# A nanobody against a helical face of a YjgF-like protein

The chemical problem at this site was that greasy and charged groups shared one surface. On this YjgF-like protein from Agaricales, leucines, valines and a phenylalanine lay among several glutamates and a lysine, mostly on helices. A binder had to cover the nonpolar side chains while leaving the charges with partners or access to water.

The target sequence: MSTTPTQRHKTSNPYEDKFGYSRAVRKGPFIFVSGTTSIDTSSSSSSSGGTGKVLHPKSAYEQTLVIFSEIVLAIEALGGTKADVVRLRMFVKEEKDGEGVSRALKEFFGSVAPAATMVFGLGFVNPDMKVEIEADAVVL

The starting nanobody, a VHH of 116 residues: QVQLVESGGGLVRTGGSLRLSCAASGSISSILLAKWYRQAPGLQREWIATITSLGRTNYASSVEGRFTGSRENEETVYLYLNNLEPEDTAVYYCEVTLKGGTRDYWGQGTQVTVSS

Co-folded model of the target and the binder:
């Protein structure tokens, strides 16, 4: 039996090259999406330290909606779909942000109903970041 | 009530261009994710493009380089169809994920016919 090649998806996010990781990785039916934030890297700016702009800095709900859209794009780049998402791990800066993240989860993924974990009390590289999410998908 | 309307289809000659539009309206209308599909007679529906809330795009290999997706605003996205060939003849559909919604929404489709 031949081995299944590993597929890697990279984006313009500068941390991918800087720290040597991929936006998402597929091996066989399994897709793993790296921790994603609401950063817009299409317009890198020196005022944001060259890493891009955090969208919706005052709203964990809005940040989460952006994050979920970007996760789906990464999964599709590797041949998956939104419905293939089986696991979300949601890393949230403060407990007060949890309601917004939970609301976004129900709205965006409620029909998919993935396994989910939420963890609070985290610091992020940019103080405007309220949420970072990683995702796993299985394509059968 | 939520409405999703595709438009911009029509009859065009080989090598021609069209611009398809997908517009959401009603009680919720802000598009987080838009996906374009097409279905030719007797064939399965084929994914062709995705546009995110940031305007980032992915394309199927069958249309990459010829089709371009973009956002007009929060409620409307476009798909530009260039260098059309007869095999592009299909009904084109838009599926969207809306802010505040709990499901994805589909339009009724817009017909594209490419004549030789």
């Amino acid at each position: 039996m031949s081995t299944t090649p590993t597929q890697r998806h990279k984006t313009s996010n500068p941390y991918e090259d800087k720290f040597g990781y991929s936006r998402a990785v597929r091996k066989g039916p399994f897709i793993f999406v790296s921790g994603t934030t609401s950063i817009d890297t299409s317009s890198s700016s020196s005022s944001s330290g060259g890493t891009g702009k955090v969208l919706h800095p005052k709203s964990a709900y809005e940040q989460t909606l952006v994050i979920f859209s970007e996760i789906v794009l990464a999964i599709e780049a590797l041949g998956g779909t939104k419905a293939d998402v089986v696991r979300l791990r949601m890393f949230v800066k403060e407990e007060k942000d949890g309601e917004g993240v939970s609301r976004a989860l129900k709205e965006f993924f409620g029909s998919v109903a993935p396994a989910a974990t939420m963890v609070f009390g985290l610091g992020f590289v940019n103080p405007d970041m309220k949420v970072e999410i990683e995702a796993d998908a299985v394509v059968l | 009530q939520v409405q999703l309307v595709e438009s911009g289809g029509g009859l065009v000659r080989t090598g021609g261009s069209l611009r398809l539009s997908c517009a959401a309206s009603g009680s919720i209308s802000s598009i987080l994710l838009a996906k374009w599909y097409r279905q030719a007679p007797g064939l399965q529906r084929e994914w062709i493009a995705t546009i995110t809330s940031l305007g980032r795009t992915n394309y199927a290999s069958s249309v990459e380089g010829r089709f371009t997706g973009s956002r007009e605003n929060e409620e409307t996205v476009y798909l530009y169809l260039n260098n059309l060939e007869p095999e592009d003849t299909a009904v084109y559909y838009c599926e969207v994920t809306l802010k505040g919604g709990t499901r994805d929404y589909w339009g009724q489709g817009t017909q594209v016919t490419v004549s030789s």

Every structure and binding effect described here was computed, with outcomes judged from how a predictive model rated the interface, and none was measured. Residues are numbered sequentially along each chain, without an antibody numbering scheme.

In the starting model, the nanobody's CDR1 placed Leu32 against target Leu65 and Phe108, Leu33 against Val72, and Lys35 in a salt bridge with Glu76. CDR2 gathered around target Leu73 and Glu70, while CDR3 reached Glu62, Lys82 and Glu107. Each mutant carried one change and was compared with the incumbent, the best design up to that point.

## CDR1 and the tip of CDR3

Leu33Lys, in CDR1, had a negative predicted effect. The leucine had rested against target Val72, whereas the lysine formed a salt bridge with Glu70 and the nanobody sat differently on the target. A charged side chain was probably a poor match for the nonpolar spot, and the new ion pair did not make up for the rearrangement.

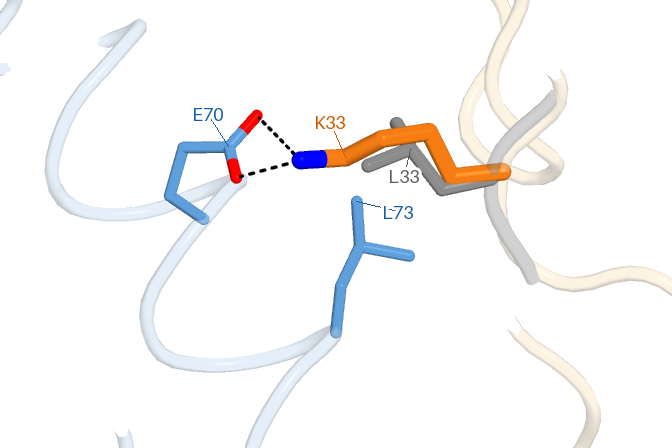
Leu33Lys near target Glu70 and Leu73, with the old binder laid onto the new pose, the old side chain in gray, the new one in orange and target residues in blue. Throughout, dashed lines are the polar contacts of just the one model drawn; the text counts only contacts that most of the models share.

Gly100Glu, in CDR3, was predicted to be harmful. The glycine backbone had hydrogen-bonded to target Glu107, but the glutamate found no lasting partner. Binder Thr102 picked up a bond to the Glu107 backbone and Leu32 met Ser69, while Leu33 lost Val72. Repulsion from Glu107 may have contributed, though simply adding a side chain could have been enough to disturb the loop.

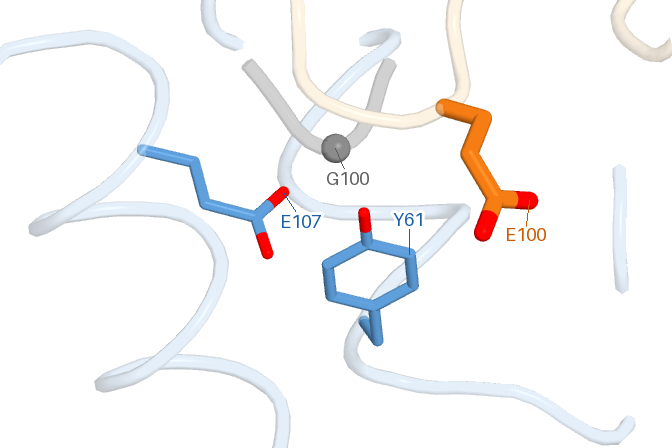
Gly100Glu with target Tyr61 and Glu107.

## The CDR2 strand beside Leu73

For Asn58Ser, the predicted effect was neutral. The asparagine had lain against target Leu73 and hydrogen-bonded to its backbone, and the serine kept the packing without the bond. That bond therefore seemed dispensable, at least with a small polar replacement. The incumbent retained its asparagine.

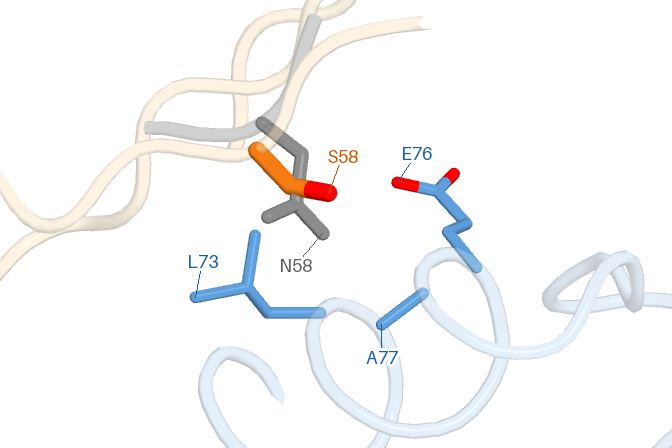
Asn58Ser with target Leu73, Glu76 and Ala77.

Next door, Thr57Val was predicted to be harmless but brought no gain, and it was not kept. Threonine and valine are similar in shape, and each only grazed target Leu73. Exchanging a hydroxyl for a methyl probably mattered little so far from the main contacts.

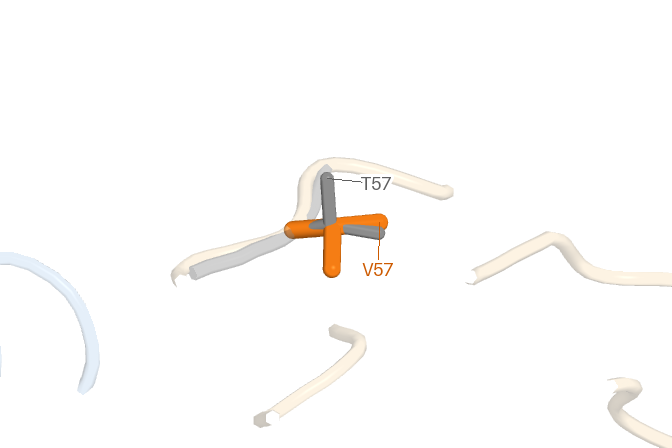
Thr57Val, with no target residue near enough to be drawn.

## CDR3 opposite Glu107 and Lys82

The predicted effect of Gly100Leu was strongly negative. Where glycine had offered a backbone hydrogen bond to target Glu107, leucine left the model unable to place the nanobody reliably, so no new contacts could be interpreted. With both an acidic and a nonpolar replacement faring badly, the likelier explanation was that the loop needed glycine's small size or backbone freedom.

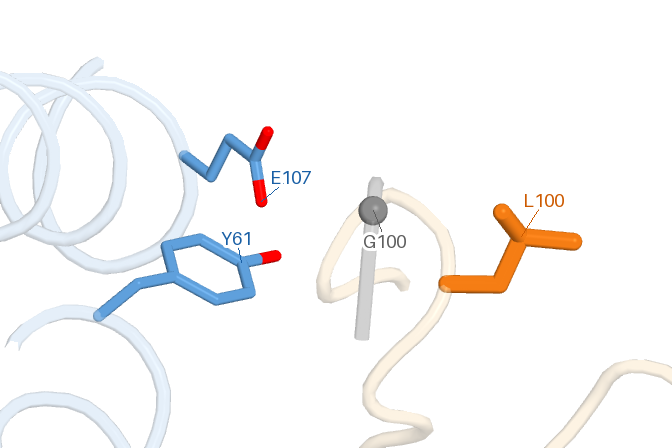
Gly100Leu with target Tyr61 and Glu107.

Thr97Asp was predicted to be helpful, and this mutant became the incumbent. The threonine had hydrogen-bonded to target Lys82 and leaned against Phe108. Aspartate kept the Phe108 contact and turned the hydrogen bond into a salt bridge. Lys82 was a positive charge on a largely acidic face, already paired with binder Asp104 in the starting model, and a short carboxylate plausibly complemented it without requiring more room.

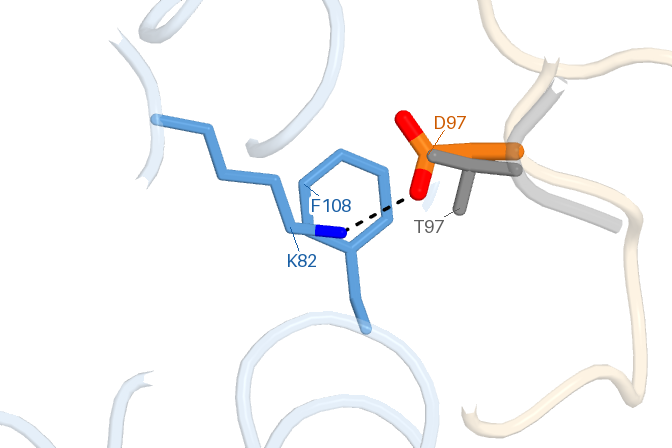
Thr97Asp with target Lys82 and Phe108.

## Around the contact patch in all three loops

Leu32Tyr, made on the Asp97 incumbent, was predicted to be harmful. The CDR1 leucine had covered target Leu65 and Phe108. The tyrosine instead lay against Asp40, Ser42 and Leu55, with the nanobody docked in another orientation. The larger, hydroxyl-bearing ring may have been unable to use the nonpolar space that suited leucine.

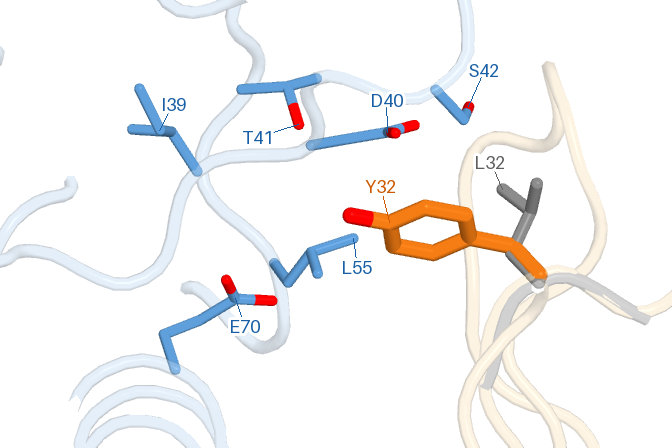
Leu32Tyr with target Ile39, Asp40, Thr41, Ser42, Leu55 and Glu70, the old binder laid onto the new pose.

In CDR2, the predicted effect of Asn58Arg was negative. Arginine stayed against target Leu73 and extended to Ala77, but gave up the hydrogen bond to the Leu73 backbone. Elsewhere, binder Lys99 gained contact with Tyr61 and Asp104 lost its salt bridge to Lys82. Because serine had shed the same backbone bond at no apparent cost, arginine's length or charge was the more likely cause.

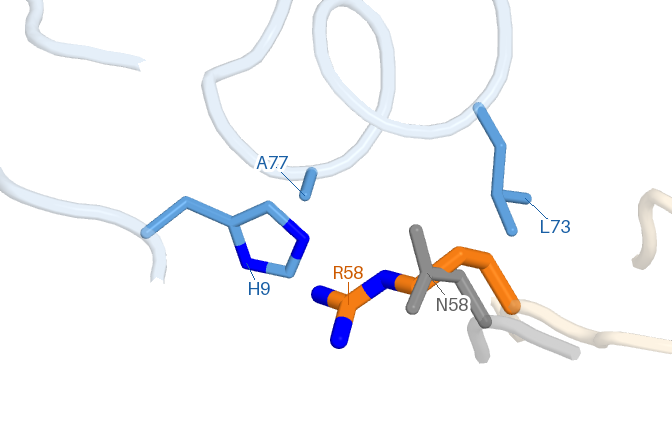
Asn58Arg with target His9, Leu73 and Ala77.

Gly101Asn, in CDR3, also came out with a negative predicted effect. Both the glycine and the asparagine only brushed target Glu107, so direct contacts did not explain it. Binder Thr102 moved against Glu107, while Thr52 lost its packing with Glu70 and Asp97 lost Phe108. An altered loop shape may have shifted the fit across the interface.

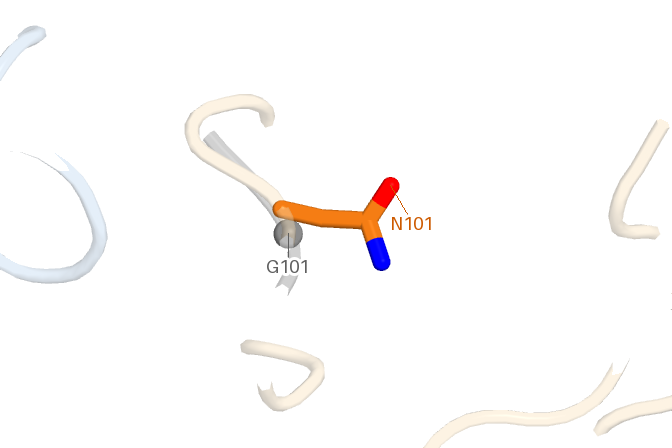
Gly101Asn, with no target residue within drawing range.

Leu54Arg was predicted to be very harmful. This CDR2 leucine had nestled against target Leu55, Val66 and Glu70, and with arginine there the model found no dependable arrangement of the complex. Although Glu70 offered a possible charge partner, the position appeared to need a nonpolar group to cover the neighboring leucine and valine.

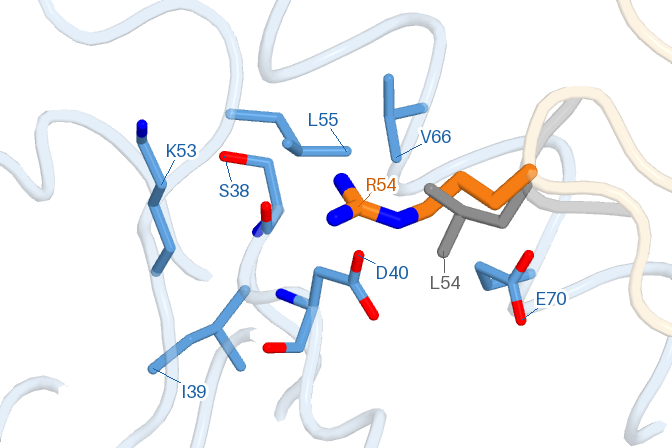
Leu54Arg, laid onto the earlier design's pose, with target Ser38, Ile39, Asp40, Lys53, Leu55, Val66 and Glu70.

Asn58Trp had a strongly negative predicted effect. In place of asparagine's local contact and backbone bond at target Leu73, the indole spread over Ser69, Val72, Leu73 and Phe108, and the nanobody adopted a different binding geometry. The ring had found nonpolar surface, but apparently by displacing the existing interface. Together with the serine and arginine mutants, this suggested a size limit at position 58.

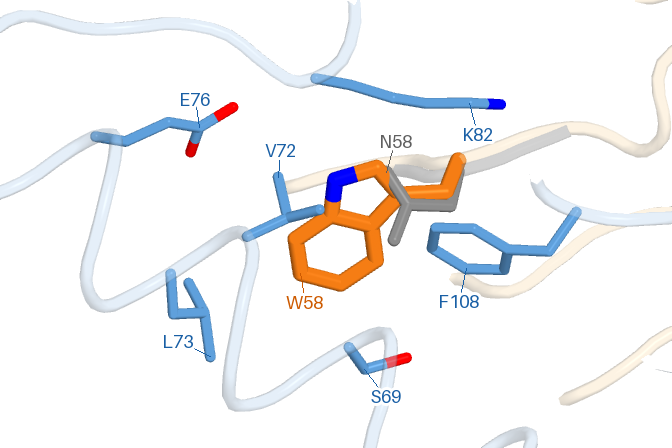
Asn58Trp with target Ser69, Val72, Leu73, Glu76, Lys82 and Phe108, the old binder laid onto the new pose.

With Gly100Val, the predicted effect was again strongly negative. The glycine's backbone bond to target Glu107 gave way to a complex too uncertain to read. Valine is smaller than leucine, but its branching next to the backbone restricts the shapes a loop can take. All three replacements were consistent with a CDR3 turn that had little tolerance for a side chain here.

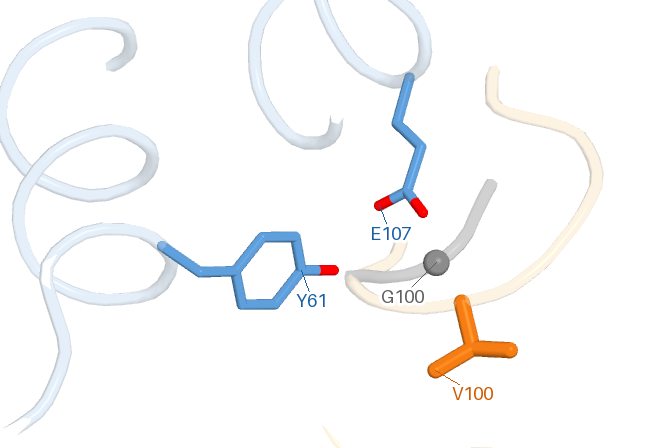
Gly100Val with target Tyr61 and Glu107.

## CDR1 and CDR2 along the Ser69 to Glu76 stretch

The predicted effect of Leu33Met was positive, and the mutant took over as incumbent, carrying Asp97 with it. In the previous incumbent, the leucine had touched target Ser69 and Val72, and methionine touched the same residues. The differences lay elsewhere. Framework Trp47 came against target Glu76 and binder Asn58 gained a hydrogen bond to it, while Thr52 lost its bond and packing with Glu70 and Ser53 lost a bond to Ser69. Methionine is unbranched and flexible and, unlike lysine, uncharged, so it may have let the nanobody settle toward Glu76 while still covering Val72.

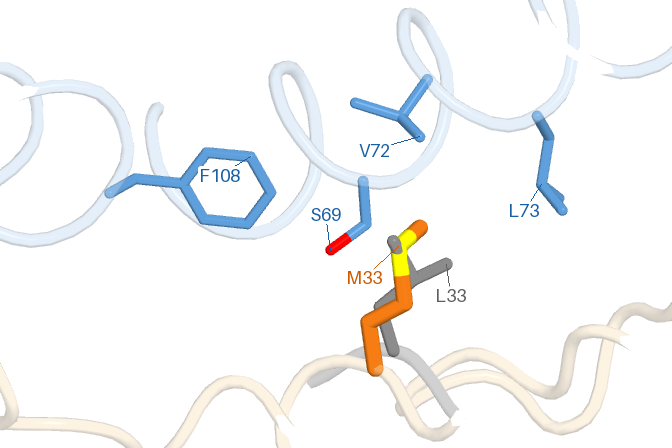
Leu33Met with target Ser69, Val72, Leu73 and Phe108.

Ser53Ile, in CDR2, was predicted to be harmful. The serine had no consistent target partner in the Met33 incumbent, whereas the isoleucine reached Val66, as did binder Leu54. However, Asn58 lost its hydrogen bond to target Glu76. The added nonpolar contact may have tilted CDR2 away from Glu76, although the contacts alone did not establish the cause.

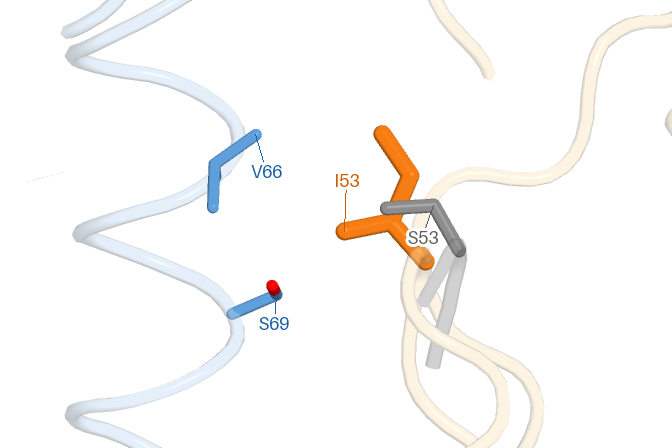
Ser53Ile with target Val66 and Ser69.

Asn58Arg, this time alongside Met33, was predicted to be very harmful. The asparagine now bonded to target Glu76 as well as the Leu73 backbone, and arginine gave up both bonds. It lay against Leu73 and Ala77 and reached out to hydrogen-bond with His9, while binder Arg56 gained a bond to Thr41. The penalty was larger than before, perhaps because the long side chain now also displaced the Glu76 interaction.

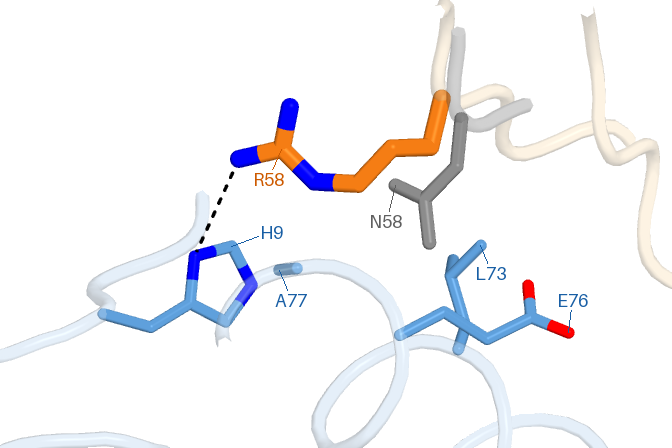
Asn58Arg with target His9, Leu73, Glu76 and Ala77.

## What the target wants from a binder

The best design overall combined Thr97Asp and Leu33Met. Its predicted interface was confident and rated far better than that of the starting nanobody.

The final sequence: QVQLVESGGGLVRTGGSLRLSCAASGSISSILMAKWYRQAPGLQREWIATITSLGRTNYASSVEGRFTGSRENEETVYLYLNNLEPEDTAVYYCEVDLKGGTRDYWGQGTQVTVSS

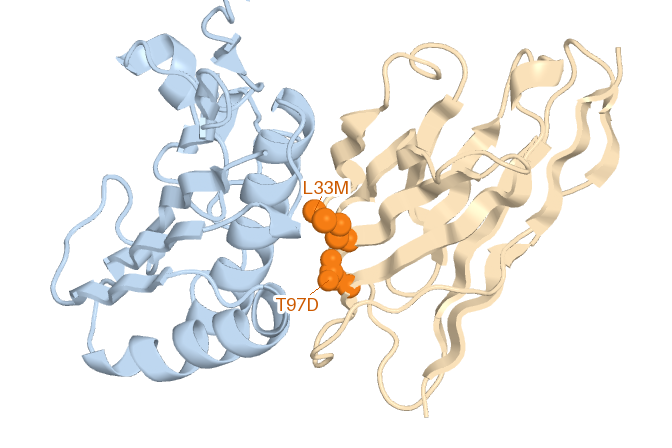
The whole final complex, with the target in pale blue, the binder in pale orange and the side chains that differ from the start as orange spheres.

The predictions favored medium-sized nonpolar side chains over the target's greasy spots: binder Leu32 on Leu65, Met33 on Val72 and Ser69, and Leu54 on Leu55. They also favored a short acid at binder position 97, paired with target Lys82 and adjoining Phe108. Around these, the modelled interface rested on salt bridges from binder Lys35 to Glu76, Arg56 to Glu70, Lys99 to Glu62 and Asp104 to Lys82, with Thr50 and Thr52 against Leu73. Those supporting positions were never varied, so their individual importance remained untested.

Small residues were preferred elsewhere in the binder: glycine at 100 and 101 near target Glu107, serine at 53, and asparagine at 58, where serine was tolerated before Met33 arrived. Position 57 accepted either threonine or valine. The predictions argued against positive charge at 33 or 54 despite the acidic surroundings, against an aromatic ring at 32, against bulk at 53 or 58, and against replacing either of those CDR3 glycines.